# Designing a nanobody against a stress-response A/B barrel protein

The target is a stress-response A/B barrel domain-containing protein from Sphingomonadaceae.

Target sequence: MAVVAALGSSIIAGRAIAAGSGGRKQMVHHVFFWMKTPGRWTDVDKLIAGLETLRAIPEIRELRIGVPADTENRSVVDGSYGVSELMVFDTVEDQRRYQDHPIHKRFVESCGELWDRVVVYDSIDV

Starting nanobody: EVQLQASGGGLVQPGGSLRLSCAASGIILSDYAVSWYRQAPGKQREVVATISRVDFLYYQDSVEGRFTISRDMAKNTVYLQMNSLKPEDTAVYFCNALNNSGGKLSYWGQGTQVTVSS

Co-folded model of the target and the binder:
């Protein structure tokens, strides 16, 4: 619902008082992984399983794990990644706590050798 | 109504064993990541062990090799087998079931006390 973010642009002092509801602007942490060995399905499966372990981290409001969708090939569509991760956090601070969480550290230790390149897009709701 | 029932705590000597149970009603635990947390007096609650929806396991370093988390799908229950218990393991233990595939669903069990002392 677009109106859910109606606590929108903030005059910080006034908004903090008026917005006791929890209509904070959320953030999206969107990560794309390029595999060291593209086409090796077992590595993709391992990375997906590793990403599933992150669901236990309480700061994460939503986690979607994907692979490139079979959409029309256009110059603006970069389908060259192997796995994608989309997370929603209530705040930037929650994203930072996620980064420091021991489950996340274990994920990086366990799966970090599976990818060659990572690109991250962090965005805040308007 | 969703309920998680944590049980199996007690008083044991150092080196002893306990098995904690987290039984669920109102949800199917295999659809959730299930974690055991513990909270010692004056300390923050910390994650001890997790079993993911795909049965990937996480253990805190201090318990790895001594604790084992597992599922029994038929009983809709997750267990924490705690072996070689130390006084440092003394805490209230809680289970949590979490699913965030389409927005966060999080359920907590009541705590069960584990006390390791001679």
């Amino acid at each position: 619902m677009a109106v859910v973010a109606a606590l929108g642009s903030s005059i910080i002092a006034g908004r903090a008082i008026a917005a006791g509801s929890g209509g904070r602007k959320q953030m999206v942490h969107h990560v794309f992984f390029w595999m060291k060995t593209p086409g090796r399905w077992t590595d993709v499966d391992k990375l997906i399983a590793g990403l599933e372990t992150l669901r236990a981290i309480p700061e994460i409001r939503e986690l979607r794990i994907g692979v490139p969708a079979d959409t029309e090939n256009r110059s603006v569509v970069d389908g060259s990644y192997g796995v994608s991760e989309l997370m929603v956090f209530d705040t930037v601070e929650d994203q930072r706590r996620y980064q420091d969480h021991p489950i996340h550290k274990r994920f990086v230790e366990s799966c970090g050798e599976l990818w060659d390149r990572v690109v991250v897009y962090d965005s805040i709701d308007v | 109504e969703v309920q998680l029932q944590a049980s199996g705590g007690g008083l044991v000597q150092p080196g002893g064993s306990l098995r904690l149970s987290c039984a669920a009603s109102g949800i199917i635990l295999s659809d959730y990541a299930v974690s055991w947390y513990r909270q010692a007096p004056g300390k923050q609650r910390e994650v001890v062990a997790t079993i993911s929806r795909v049965d990937f396991l996480y253990y805190q370093d201090s318990v790895e090799g001594r604790f084992t988390i597992s599922r029994d799908m038929a009983k809709n229950t997750v267990y924490l087998q705690m072996n070689s218990l130390k006084p440092e393991d003394t805490a209230v233990y809680f289970c949590n079931a979490l699913n965030n595939s389409g927005g966060k669903l999080s359920y907590w069990g009541q705590g069960t006390q584990v006390t390791v002392s001679s």

Every structure and outcome here reflects a computer model's view of the interface, with nothing measured in a laboratory.

1. Y58V/Y59E (numbered sequentially along the chain) makes the nanobody a poorer predicted binder. In the parent, meaning the best design so far, Tyr58 of the CDR2 loop rests against target Pro102, Ile103 and Arg106, while the backbone of binder Tyr59 hydrogen-bonds to that arginine. Valine may be too short to cover this patch, but the variant cannot be placed reliably, and either mutation could be responsible. The starting design remains the parent.

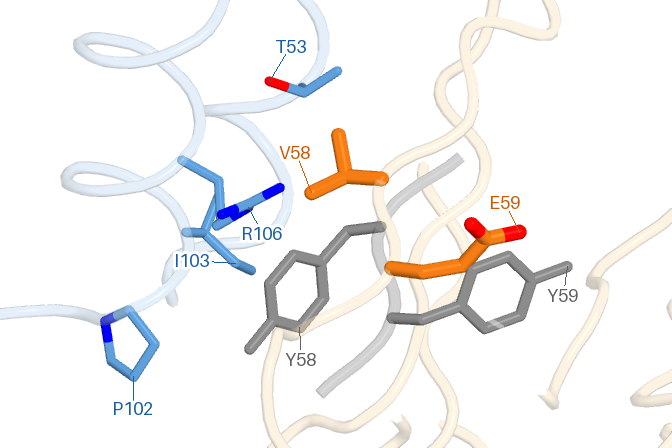
Y58V/Y59E, with old side chains in gray, new ones in orange, and target Pro102, Ile103 and Arg106 in blue. Each close-up shows one of several predicted models, with close polar atoms joined by dashes; the description keeps to bonds found in a majority of the models.

2. With L98V/N100W in CDR3, predicted binding is much weaker, and both mutations are dropped. Binder Leu98 lies against target Arg55 and Ala56. Binder Asn100 hydrogen-bonds to the side chain and backbone of target Arg55 and pairs its own backbone with that of target Leu63. No dependable complex emerges. Tryptophan probably disrupts this polar network, although the shorter valine may also contribute.

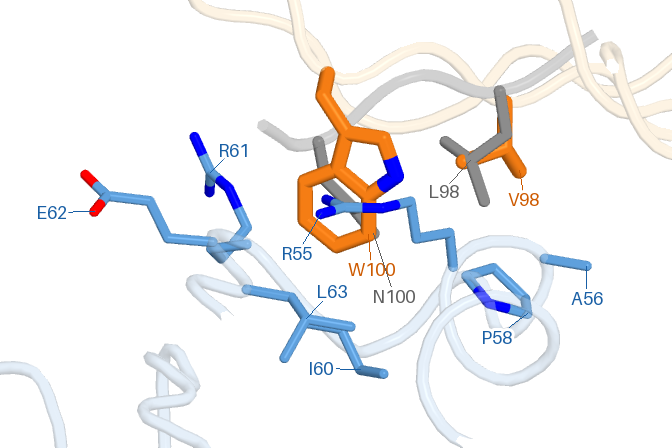
L98V/N100W near target Arg55, Ala56, Pro58 and Leu63.

3. S101T in CDR3 is predicted to be neutral and is not kept. The serine's hydrogen bond to target Arg55 gives way to packing by threonine, and binder Arg53 stops packing against the same arginine. The gain and losses may roughly cancel.

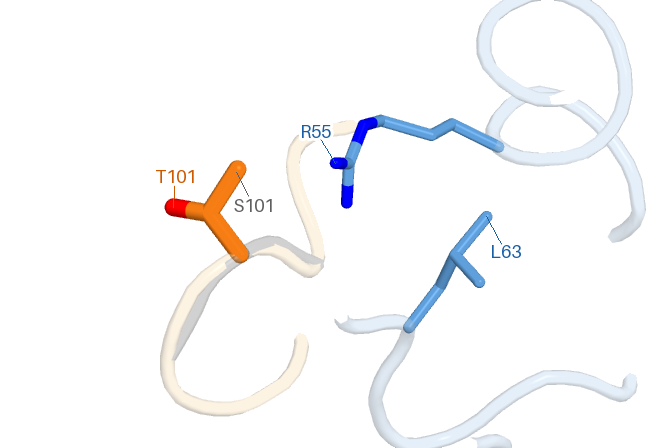
S101T beside target Arg55 and Leu63.

4. S35A in CDR1 is predicted to be strongly deleterious, so the parent stands. Binder Ser35 only grazes target Ala56, yet removing its hydroxyl leaves the binding mode uncertain. The contacts do not explain so large an effect, which might arise within the nanobody's own fold.

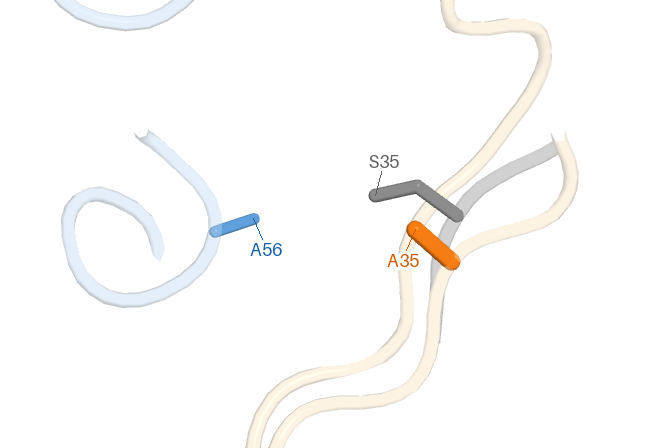
S35A with target Ala56.

5. Predicted binding is weaker with S101Y, which is discarded. The parent's serine hydrogen-bonds to target Arg55, whereas the tyrosine's contacts cannot be assigned. Since threonine is tolerated without that bond, the bulk of the ring is the likelier problem.

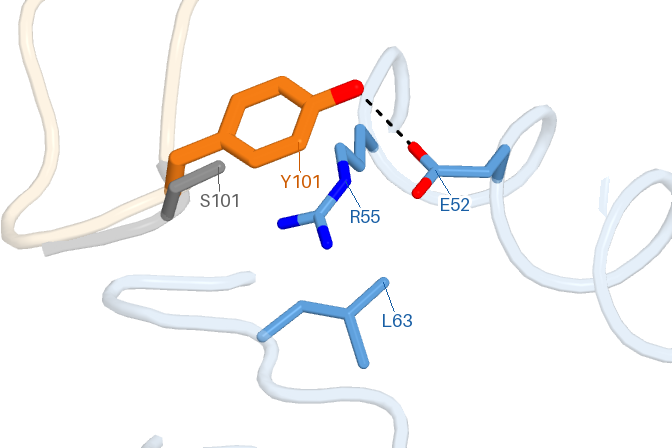
S101Y near target Glu52, Arg55 and Leu63.

6. S52T/L98Y is a far poorer predicted binder and is set aside. In the parent, Ser52 of CDR2 sits against target Thr53, and Leu98 of CDR3 against target Arg55 and Ala56. Both mutations add volume facing this helix, so crowding is plausible, but there is no trustworthy structure to show it.

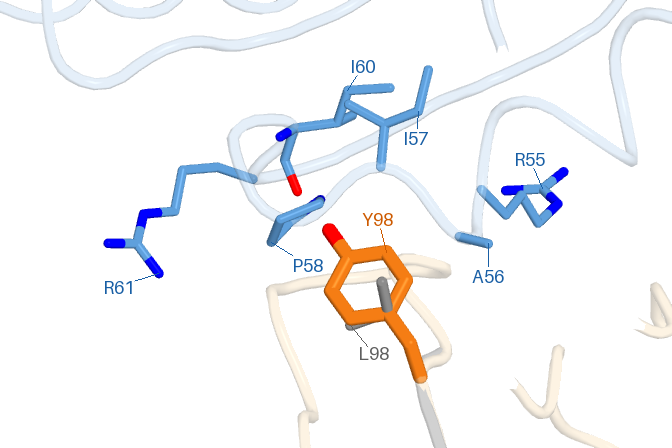
L98Y overlaid on the parent's pose, near target Arg55, Ala56 and Pro58.

7. Y58K makes predicted binding much weaker, and tyrosine stays. Lysine replaces the flat ring covering target Pro102, Ile103 and Arg106 with a flexible, positive chain. The variant finds no clear pose, perhaps because it both loses packing and repels the arginine.

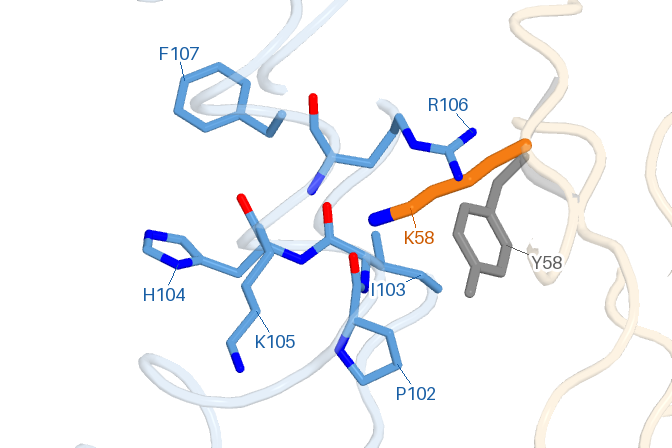
Y58K overlaid on the parent's pose, with target Pro102 through Phe107.

8. Y58F leaves predicted binding about the same and is not adopted. Phenylalanine covers target Pro102, Ile103 and Arg106 just as tyrosine does. This suggests that the ring does the work and the hydroxyl is dispensable.

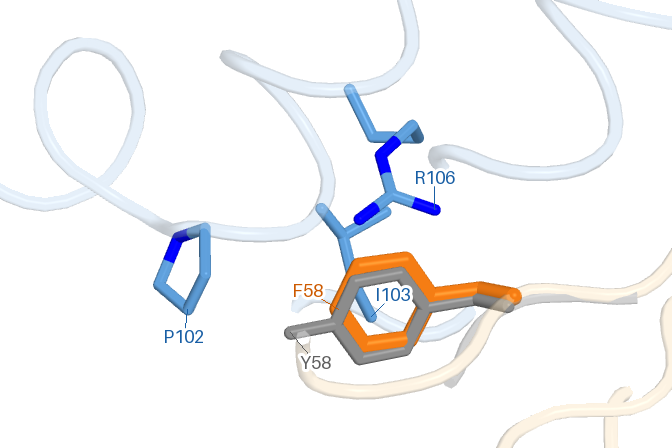
Y58F against target Pro102, Ile103 and Arg106.

9. S35T/S52L is predicted to be highly deleterious, leaving the parent unchanged. Binder Ser35 and Ser52 lie by target Ala56 and Thr53 respectively, and their replacements yield no convincing complex. Larger side chains may keep the nanobody from approaching the helix closely, though the two effects cannot be separated.

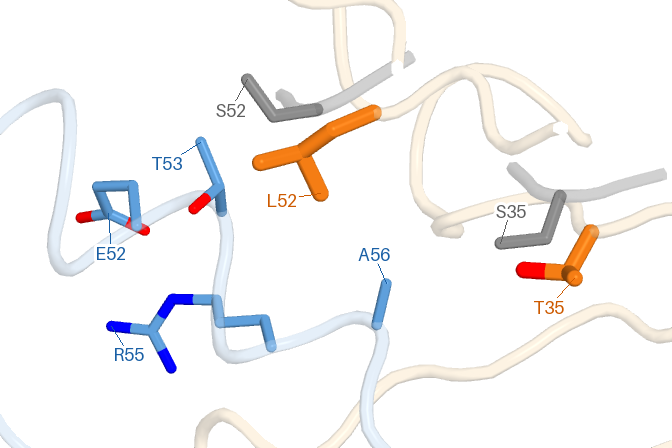
S35T/S52L facing target Glu52, Thr53, Arg55 and Ala56.

10. N100E gives a much poorer predicted binder and is rejected. A negative charge near target Arg55 might look attractive, but the parent's asparagine also bonds to that residue's backbone. An amide can both donate and accept hydrogen bonds, while a carboxylate only accepts them. Losing the donor, or adding length, may explain why the model cannot settle on an interface.

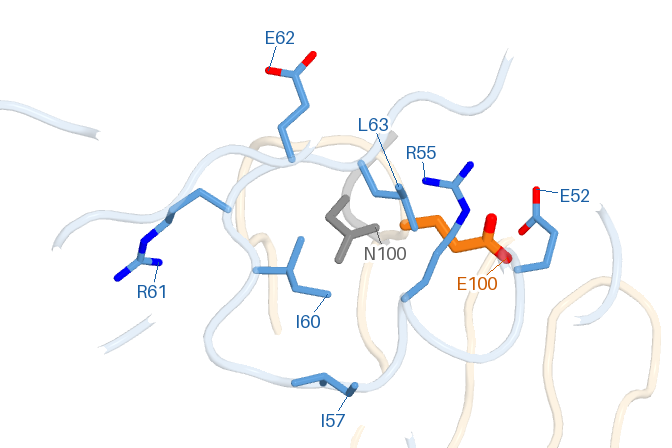
N100E overlaid on the parent's pose, near target Arg55, Ile60 and Leu63.

11. With V54L in CDR2, predicted binding is stronger, and this variant becomes the parent. Valine contacts target Ala49 and Glu52, whereas leucine here packs only against the glutamate. Elsewhere, binder Thr50 gains contact with target Ala56 and binder Phe56 with target Ala49, while binder Leu98 eases off target Ala56. The benefit may therefore come from a small reseating along the helix.

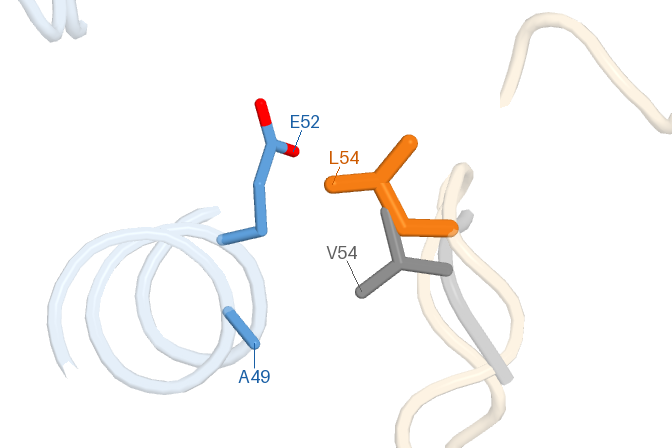
V54L beside target Ala49 and Glu52.

12. F56G/S101T is predicted to be beneficial, and both mutations pass into the new parent. In CDR2, a ring resting on target Ala49 gives way to a glycine that just brushes target Thr53. In CDR3, the hydrogen bond to target Arg55 is replaced by glancing contacts with target Arg55, Glu62, Leu63 and Arg64. Binder Glu64 regains the salt bridge to target Arg106 seen in the starting design. S101T alone is neutral in the earlier parent, which hints that glycine helps the loop settle, but F56G is not tested alone.

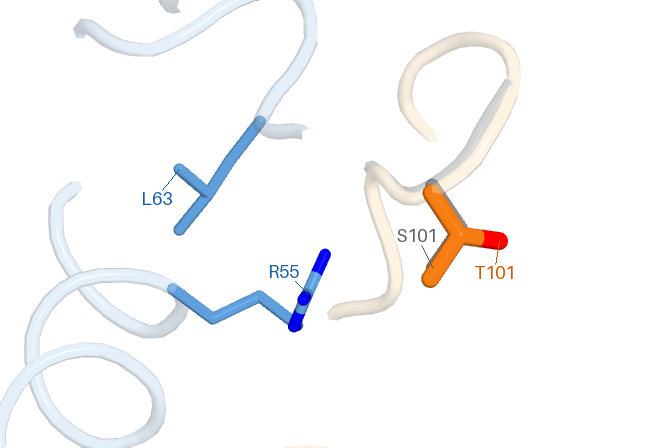
The S101T mutation with target Arg55 and Leu63.

13. Y58F, tried in this new background, is again predicted to be neutral, so the parent keeps tyrosine. Either ring spans target Pro102, Ile103 and Arg106, reinforcing the inference that this patch favors an aromatic face.

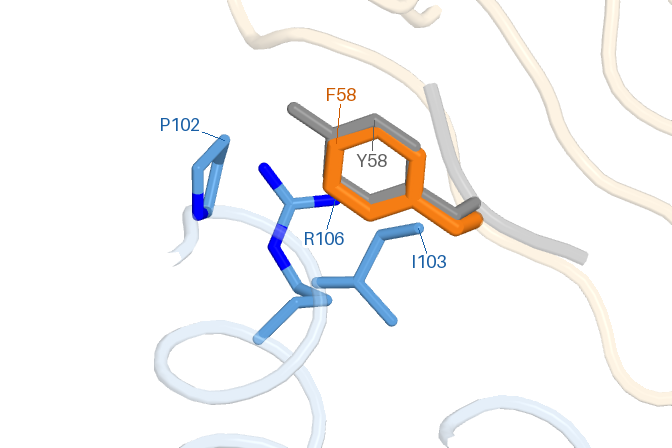
Y58F next to target Pro102, Ile103 and Arg106.

14. Predicted binding is far weaker for R53E/N100I, which goes no further. Binder Arg53 in CDR2 forms a salt bridge with target Glu52 and leans on target Arg55 despite their like charges. Glutamate would relieve that repulsion but oppose target Glu52. Isoleucine cannot supply the side-chain hydrogen bonds of binder Asn100, which now also reach the backbone of target Ile60. Either loss could account for the lack of a reliable pose.

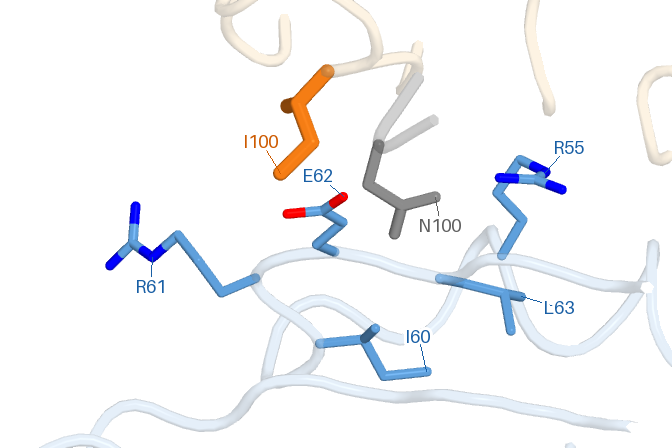
N100I overlaid on the parent's pose, with target Arg55, Ile60 and Leu63.

15. S52R/G102T is predicted to be severely deleterious, and neither mutation is retained. Binder Ser52 now nestles against target Glu52 and Thr53, while Gly102 in CDR3 skims target Glu62. The variant's placement is uncertain. Arginine may be too large for the serine's space, and threonine may restrict a loop shape that glycine allows.

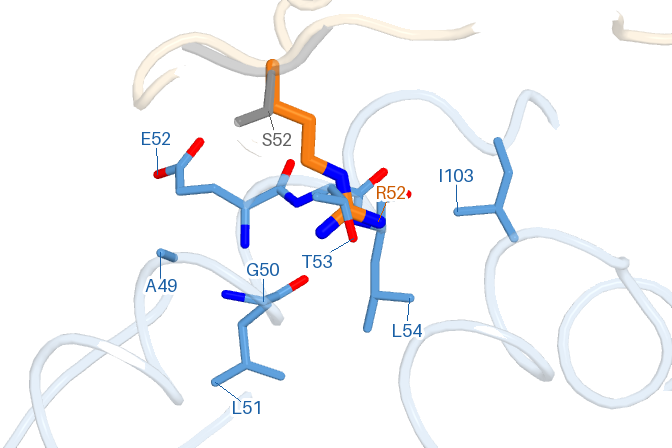
S52R overlaid on the parent's pose, near target Ala49, Glu52 and Thr53.

16. Y58M/L98F is a much poorer predicted binder, so the parent holds. Methionine removes the ring from target Pro102, Ile103 and Arg106, while phenylalanine adds one where binder Leu98 lightly meets target Arg55, Ala56 and Pro58. Without a credible complex, lost packing and new crowding both remain possible causes.

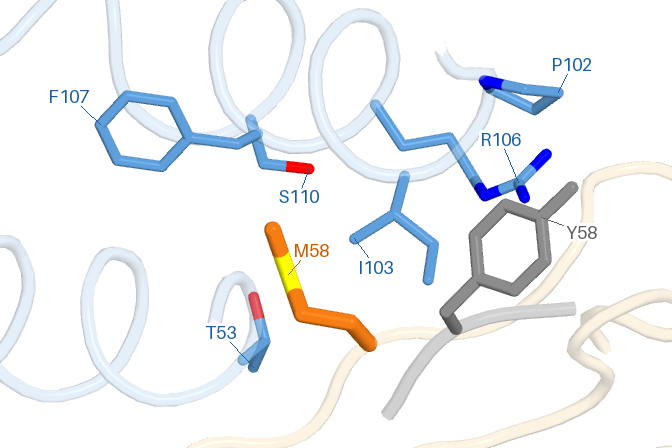
Y58M near target Pro102, Ile103, Arg106 and Phe107.

17. N100Y makes predicted binding far weaker and is abandoned. The parent's compact asparagine ties together target Arg55, Ile60 and Leu63, and no well-defined interface forms with tyrosine. As with glutamate, tryptophan and isoleucine, the replacement probably cannot match the amide's size and hydrogen-bonding pattern.

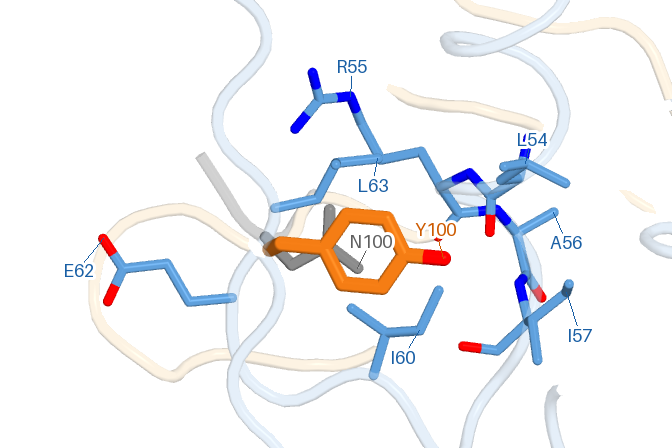
N100Y overlaid on the parent's pose, beside target Arg55, Ile60 and Leu63.

18. L98I is a better predicted binder and is carried forward. Leucine makes only marginal contact with target Arg55, Ala56 and Pro58, whereas isoleucine packs against that alanine. The two side chains have the same volume, so branching nearer the backbone appears to suit this surface. Binder Asn100 loses its bond to the backbone of target Ile60, suggesting that this particular bond is expendable.

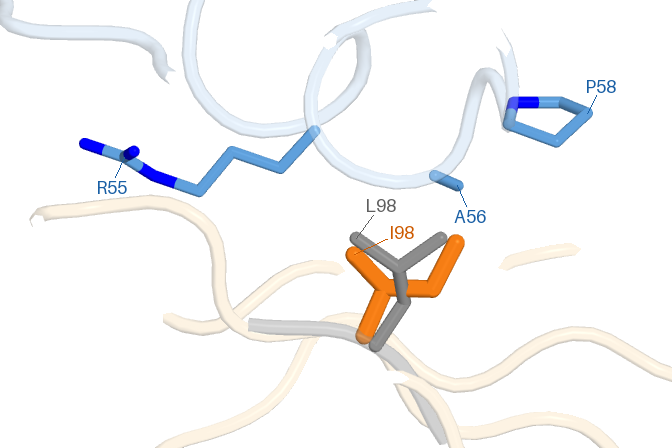
L98I facing target Arg55, Ala56 and Pro58.

The best design overall carries V54L/F56G/L98I/S101T. Its interface is modelled with confidence, and its predicted binding is much stronger than that of the starting nanobody.

Final sequence: EVQLQASGGGLVQPGGSLRLSCAASGIILSDYAVSWYRQAPGKQREVVATISRLDGLYYQDSVEGRFTISRDMAKNTVYLQMNSLKPEDTAVYFCNAINNTGGKLSYWGQGTQVTVSS

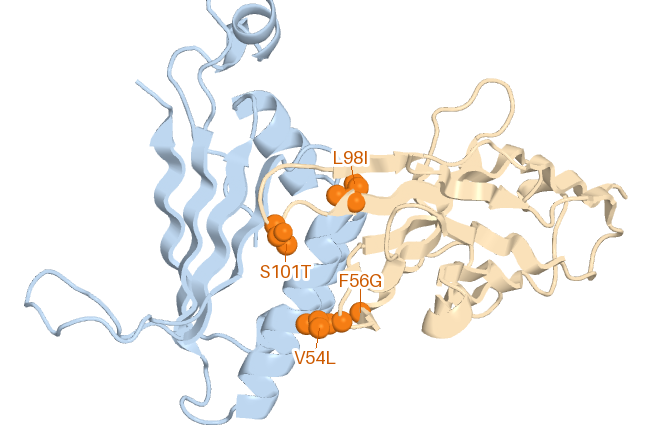
The final complex, with the target in pale blue, the binder in pale orange and side chains that differ from the start as orange spheres.

The predictions favor a binder that fits closely along the target helix from Ala49 to Ala56 and holds the patches on either side. On one side, binder position 58 needs an aromatic ring, tyrosine or phenylalanine, over target Pro102, Ile103 and Arg106. The binder's framework residues Asp61 and Glu64 form salt bridges to that arginine. On the other side, binder position 100 favors asparagine, bonded to target Arg55 and Leu63, while binder Lys104 bonds to the backbone of target Pro58 and Arg61. The roles of binder Asp61, Glu64 and Lys104 rest on modelled contacts alone.

Along the helix, the preferred binder has small serines at 35 and 52, leucine at 54, isoleucine at 98, and Arg53 paired with target Glu52. Glycine at binder position 56 is favored in combination with threonine at 101. The predictions argue against replacing the binder's Asn100 or Ser35, removing the ring at 58, or putting tyrosine at 101. Larger residues at 52, aromatic ones at 98 and charge reversal at 53 also look unfavorable, though that evidence comes only from paired mutations.